The target is a YceI family protein from Streptosporangiaceae.

Target sequence: MDDYLIDPGRSTIRFRTRALFGLLPVRGTFMIGRGTISVRDPLEDSSVVVQIPAGTFTSGLRMRDRHVRAADFLDVHSHPTMSFRGRLPEQGQAPTALHGHLTVREVGRPLSLALLSVTSTDTLLTADATATIDRYAFGLTKGRCMAARHLKIAIQIVATRNT

Starting nanobody, numbered sequentially along the chain: QVQLQESGGGLVQAGGSLRLSCAASGSVSDLYLMGWYRQAPGKEREFVATITDGGSTNYADSVKGRFTISRDNAKNTVYLQMNSLKPEDTAVYYCAVVGLRRGGRLTFNLYWGQGTQVTVSS

Predicted starting complex, target first:
Amino acid sequence: MDDYLIDPGRSTIRFRTRALFGLLPVRGTFMIGRGTISVRDPLEDSSVVVQIPAGTFTSGLRMRDRHVRAADFLDVHSHPTMSFRGRLPEQGQAPTALHGHLTVREVGRPLSLALLSVTSTDTLLTADATATIDRYAFGLTKGRCMAARHLKIAIQIVATRNT
Amino acid sequence: QVQLQESGGGLVQAGGSLRLSCAASGSVSDLYLMGWYRQAPGKEREFVATITDGGSTNYADSVKGRFTISRDNAKNTVYLQMNSLKPEDTAVYYCAVVGLRRGGRLTFNLYWGQGTQVTVSS
Repeated sequence: MDDYLIDPGRSTIRFRTRALFGLLPVRGTFMIGRGTISVRDPLEDSSVVVQIPAGTFTSGLRMRDRHVRAADFLDVHSHPTMSFRGRLPEQGQAPTALHGHLTVREVGRPLSLALLSVTSTDTLLTADATATIDRYAFGLTKGRCMAARHLKIAIQIVATRNT
Repeated sequence: QVQLQESGGGLVQAGGSLRLSCAASGSVSDLYLMGWYRQAPGKEREFVATITDGGSTNYADSVKGRFTISRDNAKNTVYLQMNSLKPEDTAVYYCAVVGLRRGGRLTFNLYWGQGTQVTVSS
């Protein structure tokens, strides 16, 4: 198998948003549970599949983390895993975006990641990406005073390929 | 690694022309695709044009007929000839380069330049 496996310990998903009419920045992270990056020739056949345990959310405040995990937000008891599947754009453009589909609480929506860098060798791939997520598209409409509708996401990936 | 140096940006009146250059240096033996992207203030970075090592070109609809991409493989340099410039072409223009090695295990790299400002006055 000629795929890279995402290393959860060296990879991060960071989000940020603002609360209280933009006065209070809020930051948090999720961990990747597992993920595979397939690089193919032609590059348009390349793909990424990632599973993200929703219960890995942390923001450094236990009460906020509890509210985010609760039934009226992520509902991690009933929906323990978020998933993303993406592909590179069609041939003829630089692979500057990863076009895919994010599923949260059984709601799937298109999501494109902007690729800020990709560096790979025979054994290691690293990548940086960003996205903006509209949480209302996933039915996460509560908590306006605690989080803005649009969430900024920064993703850092380290993935390894077996020798 | 590959280092990218853009040049050729500047201020020009509407209807004018500019020629952007981006020279790649370093590990340049596997440069598959070179191209240009742009970002206007308050907007997301958008595709402008690309050219492959075989010479195949692709253009955004908004620039077809006005912009021409070319490359000099001996110099590892990509050019963007921009004619009939409009104020909406005002942006920072970024060089993008894709390295793709096919010998042995397939590897893929994406490099960005620092950008060059193009300003088109009305």

Every structure and binding effect described here is computed rather than measured.

Would you expect L106I, T107R and F108W, together in the binder's CDR3, to destabilise the complex? No, the complex is predicted to be stabilised, and this mutant becomes the parent. F108 touches the target's L43, P95 and V118. The larger W108 leaves P95 but adds I37, V39, L88 and L115, plausibly filling a hydrophobic pocket more completely. R107 gains a salt bridge with target D122, while position 106 loses a backbone hydrogen bond to target R161. This mutant alone cannot apportion the credit.

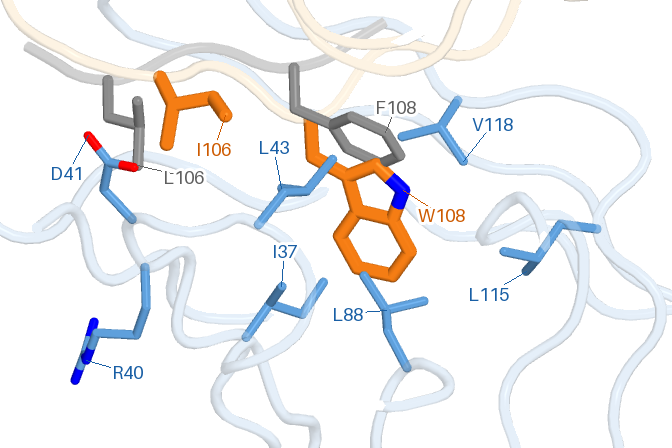
F108W and L106I near target I37, L43, L88 and V118, with old side chains gray, new ones orange and target residues blue. Each close-up shows one of several predicted models, with close polar atoms joined by dashes; a bond that most other predictions lack is treated as absent in the text.

Is N109R, in CDR3, a good or a bad idea for binding? A bad idea: predicted binding drops, so the parent stays. Both side chains rest against target T119, but only asparagine hydrogen-bonds to target S120. Arginine is probably too long to place a polar group where that bond needs it.

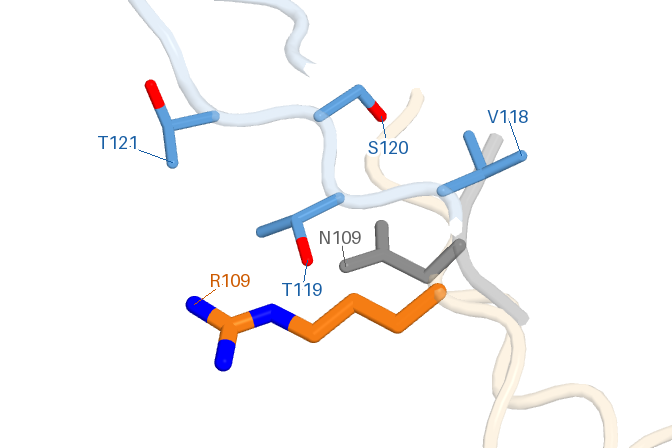
N109R beside target V118, T119, S120 and T121.

Does W108Q weaken or strengthen the binder's grip? It greatly weakens the predicted grip and is discarded. The parent's tryptophan sits among the target's I37, V39, L43, L88, L115 and V118. The mutant cannot be placed reliably, so its contacts are unknown, but a smaller, polar glutamine is presumably a poor match for such oily surroundings.

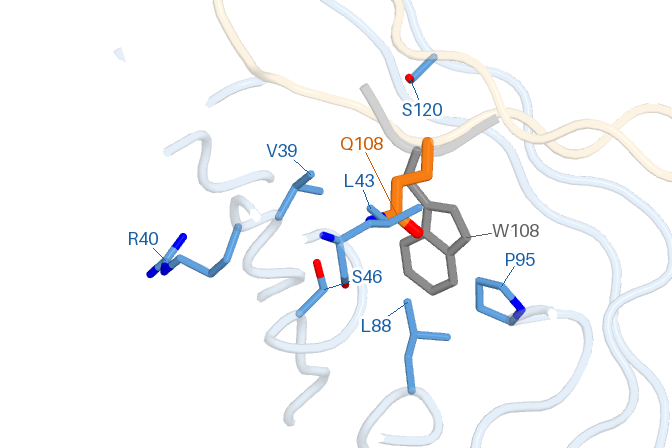
W108Q laid onto the parent's pose, near target V39, L43, L88 and S120.

Would the CDR3 mutant I106V be a stronger or a weaker candidate? Neither; its computed binding seems about equivalent, and the parent keeps I106. Valine touches target D41 and L43 just as isoleucine does, which suggests that isoleucine's extra carbon contributes little here.

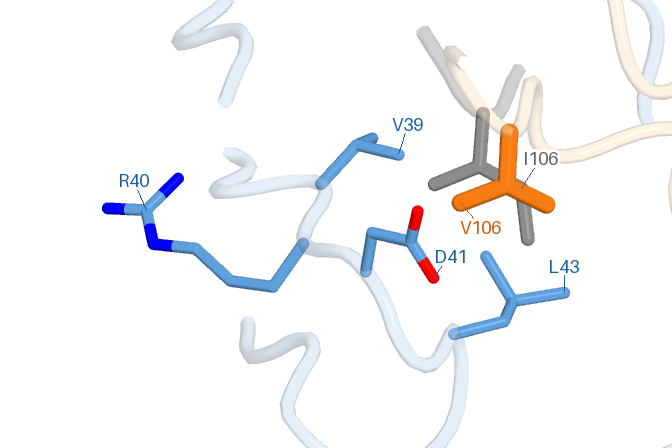
I106V beside target V39, R40, D41 and L43.

Is binding better after V98L, near the start of CDR3? No, it is predicted to be worse, and V98 stays. Both residues lie against P95 in a target loop, so the contacts do not explain the loss. Leucine's longer, differently branched side chain may fit the space less well.

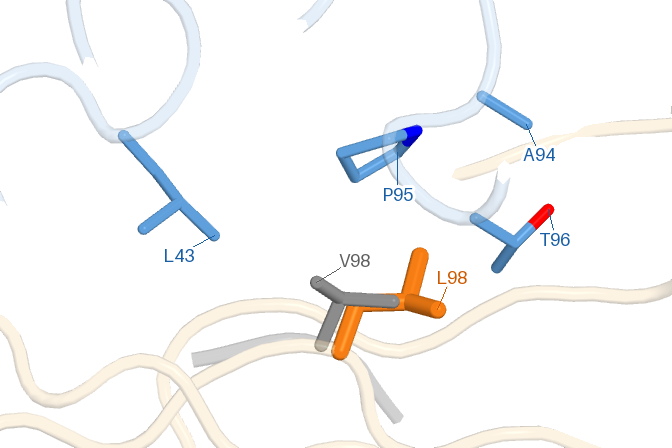
V98L with target L43, A94, P95 and T96.

Does the CDR1 mutant L33T gain or lose affinity? It gains predicted affinity and becomes the parent. L33 leans on target A94, whereas T33 only grazes target E44 and P95. Elsewhere, binder F47 now meets target A94, W108 reaches target V48, and L110 touches target S117. The smaller residue may help indirectly, by letting the rest of the binder settle more closely.

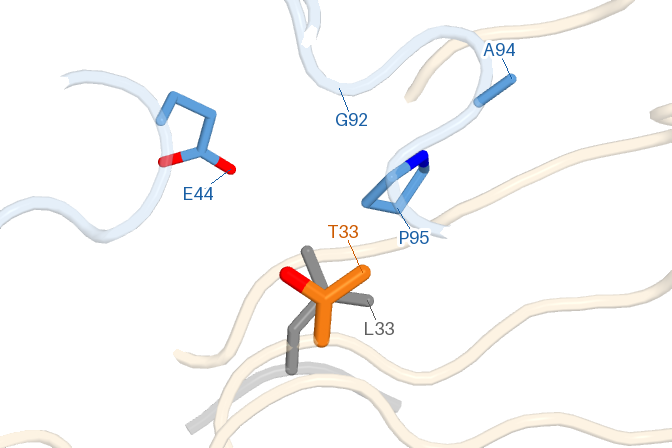
L33T with target E44, G92, A94 and P95.

Would you expect T50S in CDR2, with A96Y and R105H in CDR3, to destabilise the complex? Yes, the complex is predicted to be greatly destabilised, and none of these mutations is kept. S50 loses threonine's hydrogen bond to the backbone of target G92. H105 replaces salt bridges to target D2 and D122 with hydrogen bonds to target D2 and R161. Y96 adds bulk against target A94 and T96, and binder Y32 loses its hold on target L43 and E44. Lost charge pairing or crowding could be responsible, but no single mutation can be blamed.

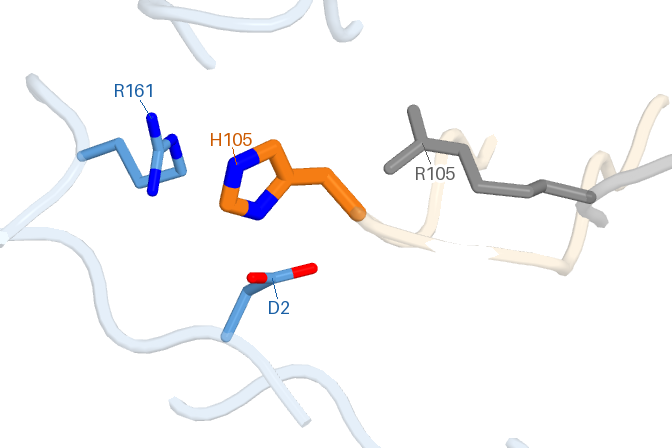
R105H near target D2 and R161, with the parent laid onto the mutant's pose.

Is R101S, in CDR3, a good or a bad idea for binding? A bad one, since modelled binding falls; the parent is retained. R101 forms a salt bridge with D41 in a target loop, while the short, neutral serine finds no lasting partner. Binder R105 also loses its bridge to target D2, and W108 its contact with target I37, so R101 may help position the whole CDR3 loop.

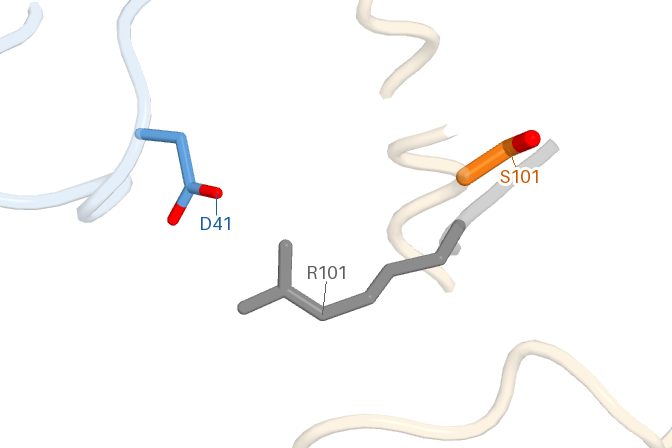
R101S beside target D41.

Do I106L, R107T and W108F, which restore the starting residues, weaken or strengthen the grip? They weaken the predicted grip, so the parent stands. F108 regains target P95 but gives up the target's I37, V39, S46, V48, L88 and L115, and T107 has no salt bridge to target D122. L106 adds backbone hydrogen bonds to target D2 and R161, apparently too little to compensate. This agrees with the first mutant, again for the three positions as a group.

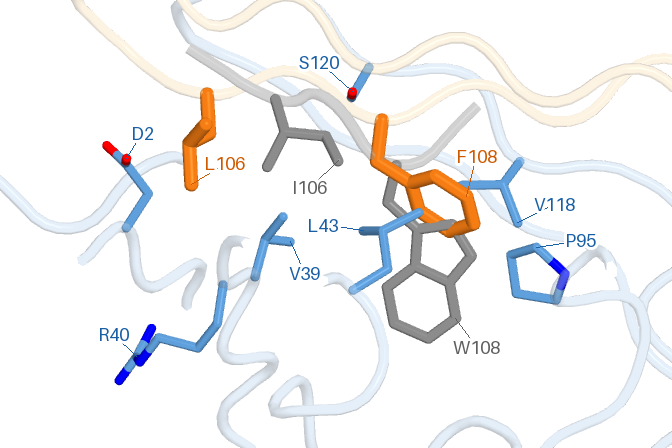
W108F and I106L with target D2, V39, L43, P95 and V118.

Does the CDR3 mutant L110I gain or lose affinity? It is computed to gain affinity, and it becomes the parent. Isoleucine keeps leucine's contacts with target T96, L115 and V118 and the backbone hydrogen bond to V118, dropping only S117. Meanwhile, binder Y37 gains a hydrogen bond to target T96, and W108 reaches target L98. Branching next to the backbone suits an extended chain, so isoleucine may favor pairing with this target strand.

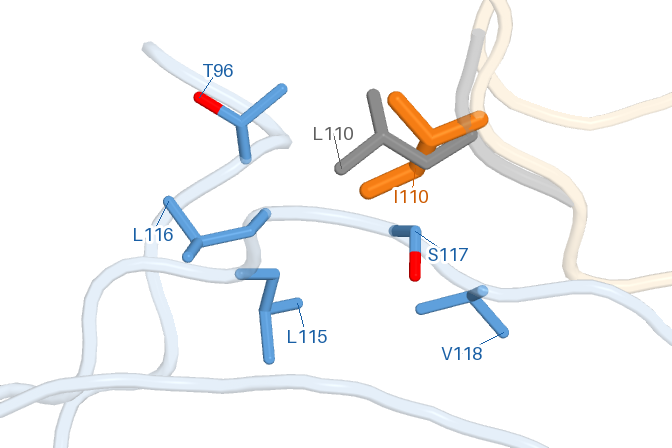
L110I with target T96, L115, S117 and V118.

Is binding better after R101G, or not? It is predicted to be far worse, and R101 stays. Like serine, glycine forfeits the salt bridge to target D41, and binder I106 and W108 again lose some contacts. Glycine's flexibility might account for the larger penalty, although the two mutants come from different parents.

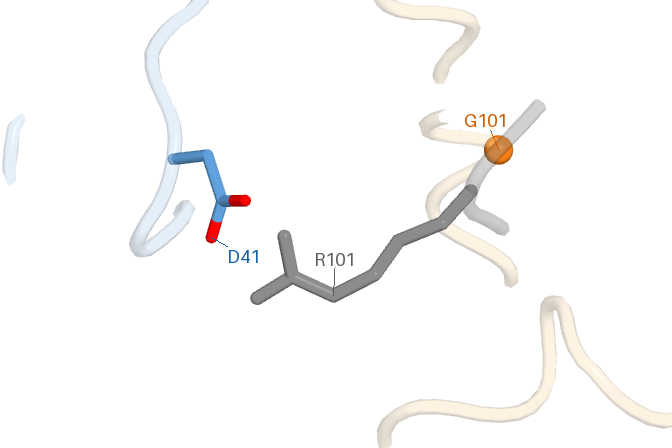
R101G beside target D41.

Would the N109T mutant be a stronger or a weaker candidate? Much weaker, the prediction says, and it is dropped. N109 touches target T119 and hydrogen-bonds to target S120, but no trustworthy arrangement emerges for the mutant. Since both long arginine and compact threonine fare worse, the position seems to need asparagine's particular shape and hydrogen-bonding geometry.

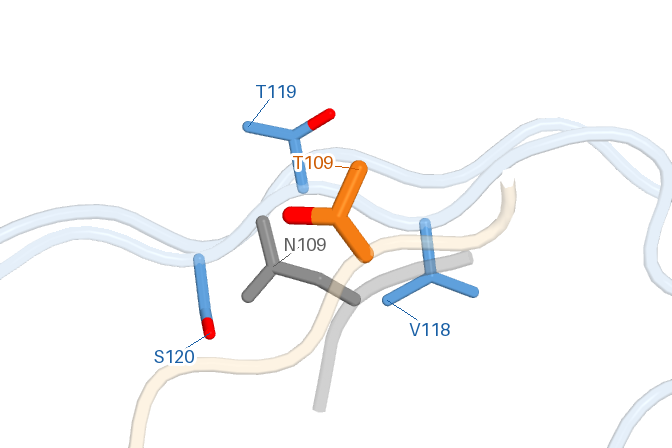
N109T beside target V118, T119 and S120.

Would you expect I110P to destabilise the complex? Yes, severe destabilisation is predicted, and I110 remains. The parent's residue shares a backbone hydrogen bond with target V118. The mutant's placement is too uncertain to give contacts, but proline has no backbone NH and restricts the chain's shape, so it probably disrupts pairing with the target strand.

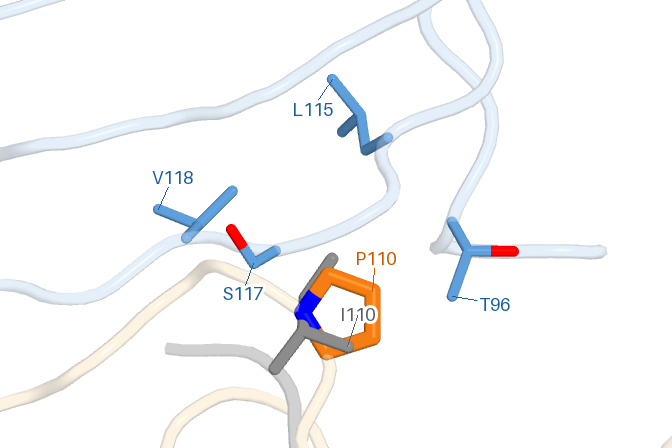
I110P laid onto the parent's pose, near target T96, L115, S117 and V118.

Are T50L and S56I in CDR2, combined with I110L, a good or a bad idea for binding? Neither, really: predicted binding holds roughly steady, and the parent is kept. L50 touches target G92 and Q93 but lacks threonine's hydrogen bond to G92. I56 reaches target Q91, where serine has no lasting contact, and L110 regains target S117. Because I110L undoes an earlier gain, the CDR2 pair may offset it, though neither mutation is tested alone.

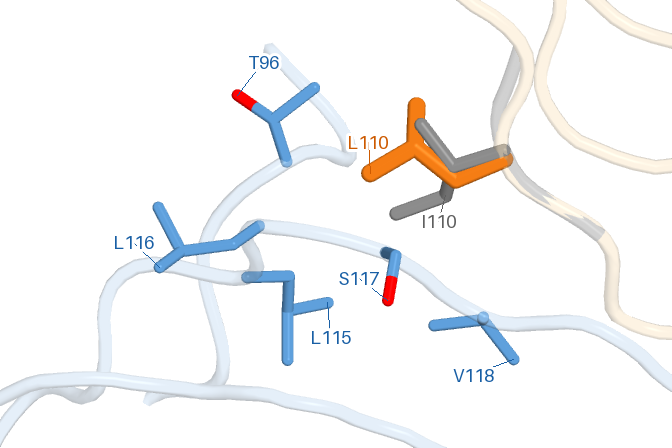
I110L with target T96, L115, S117 and V118.

Does R107T on its own weaken or strengthen the grip? It weakens the modelled grip, so R107 stays. Arginine lies against target T121 and forms a salt bridge with target D122, whereas threonine merely brushes target S120. Binder W108 and N109 lose some contacts too. This isolates one of the first mutant's positions and suggests that R107 contributes in its own right, probably through its charge.

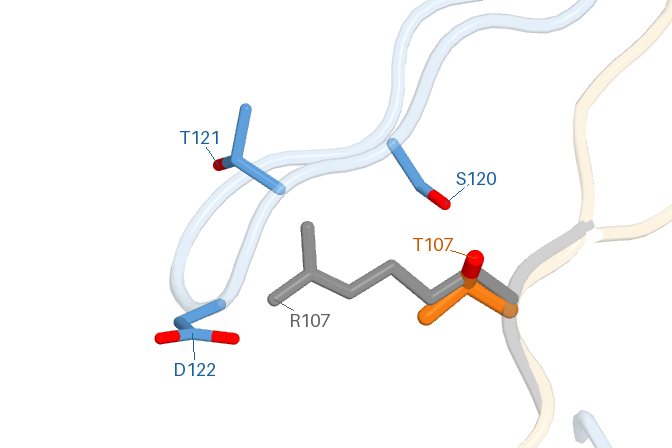
R107T beside target S120, T121 and D122.

The best design overall carries L33T, L106I, T107R, F108W and L110I. It is predicted to bind far better than the starting nanobody, with a confidently modelled interface.

Final sequence: QVQLQESGGGLVQAGGSLRLSCAASGSVSDLYTMGWYRQAPGKEREFVATITDGGSTNYADSVKGRFTISRDNAKNTVYLQMNSLKPEDTAVYYCAVVGLRRGGRIRWNIYWGQGTQVTVSS

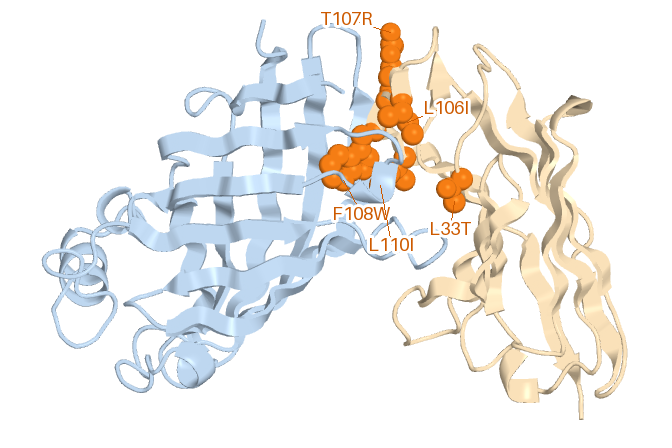
The whole final complex, with the target pale blue, the binder pale orange and side chains that differ from the start as orange spheres.

For this target, the predictions favor an interface carried mainly by CDR3. They favor a large aromatic at binder position 108, with tryptophan reaching the hydrophobic pocket around target I37, V39, L43, L88 and V118. Next to it, they prefer asparagine at 109 to bond with target S120, and isoleucine at 110 to pair with the strand at target V118. Arginines at 101 and 107 suit the acidic target residues D41 and D122; arginine at 105 may help similarly, though it changes only in combination. Position 106 accepts isoleucine or valine, while the smaller T33 and V98 fare better than leucine near target A94 and P95.

The predictions argue against glutamine at 108, arginine or threonine at 109, proline at 110, and short neutral residues in place of R101 or R107.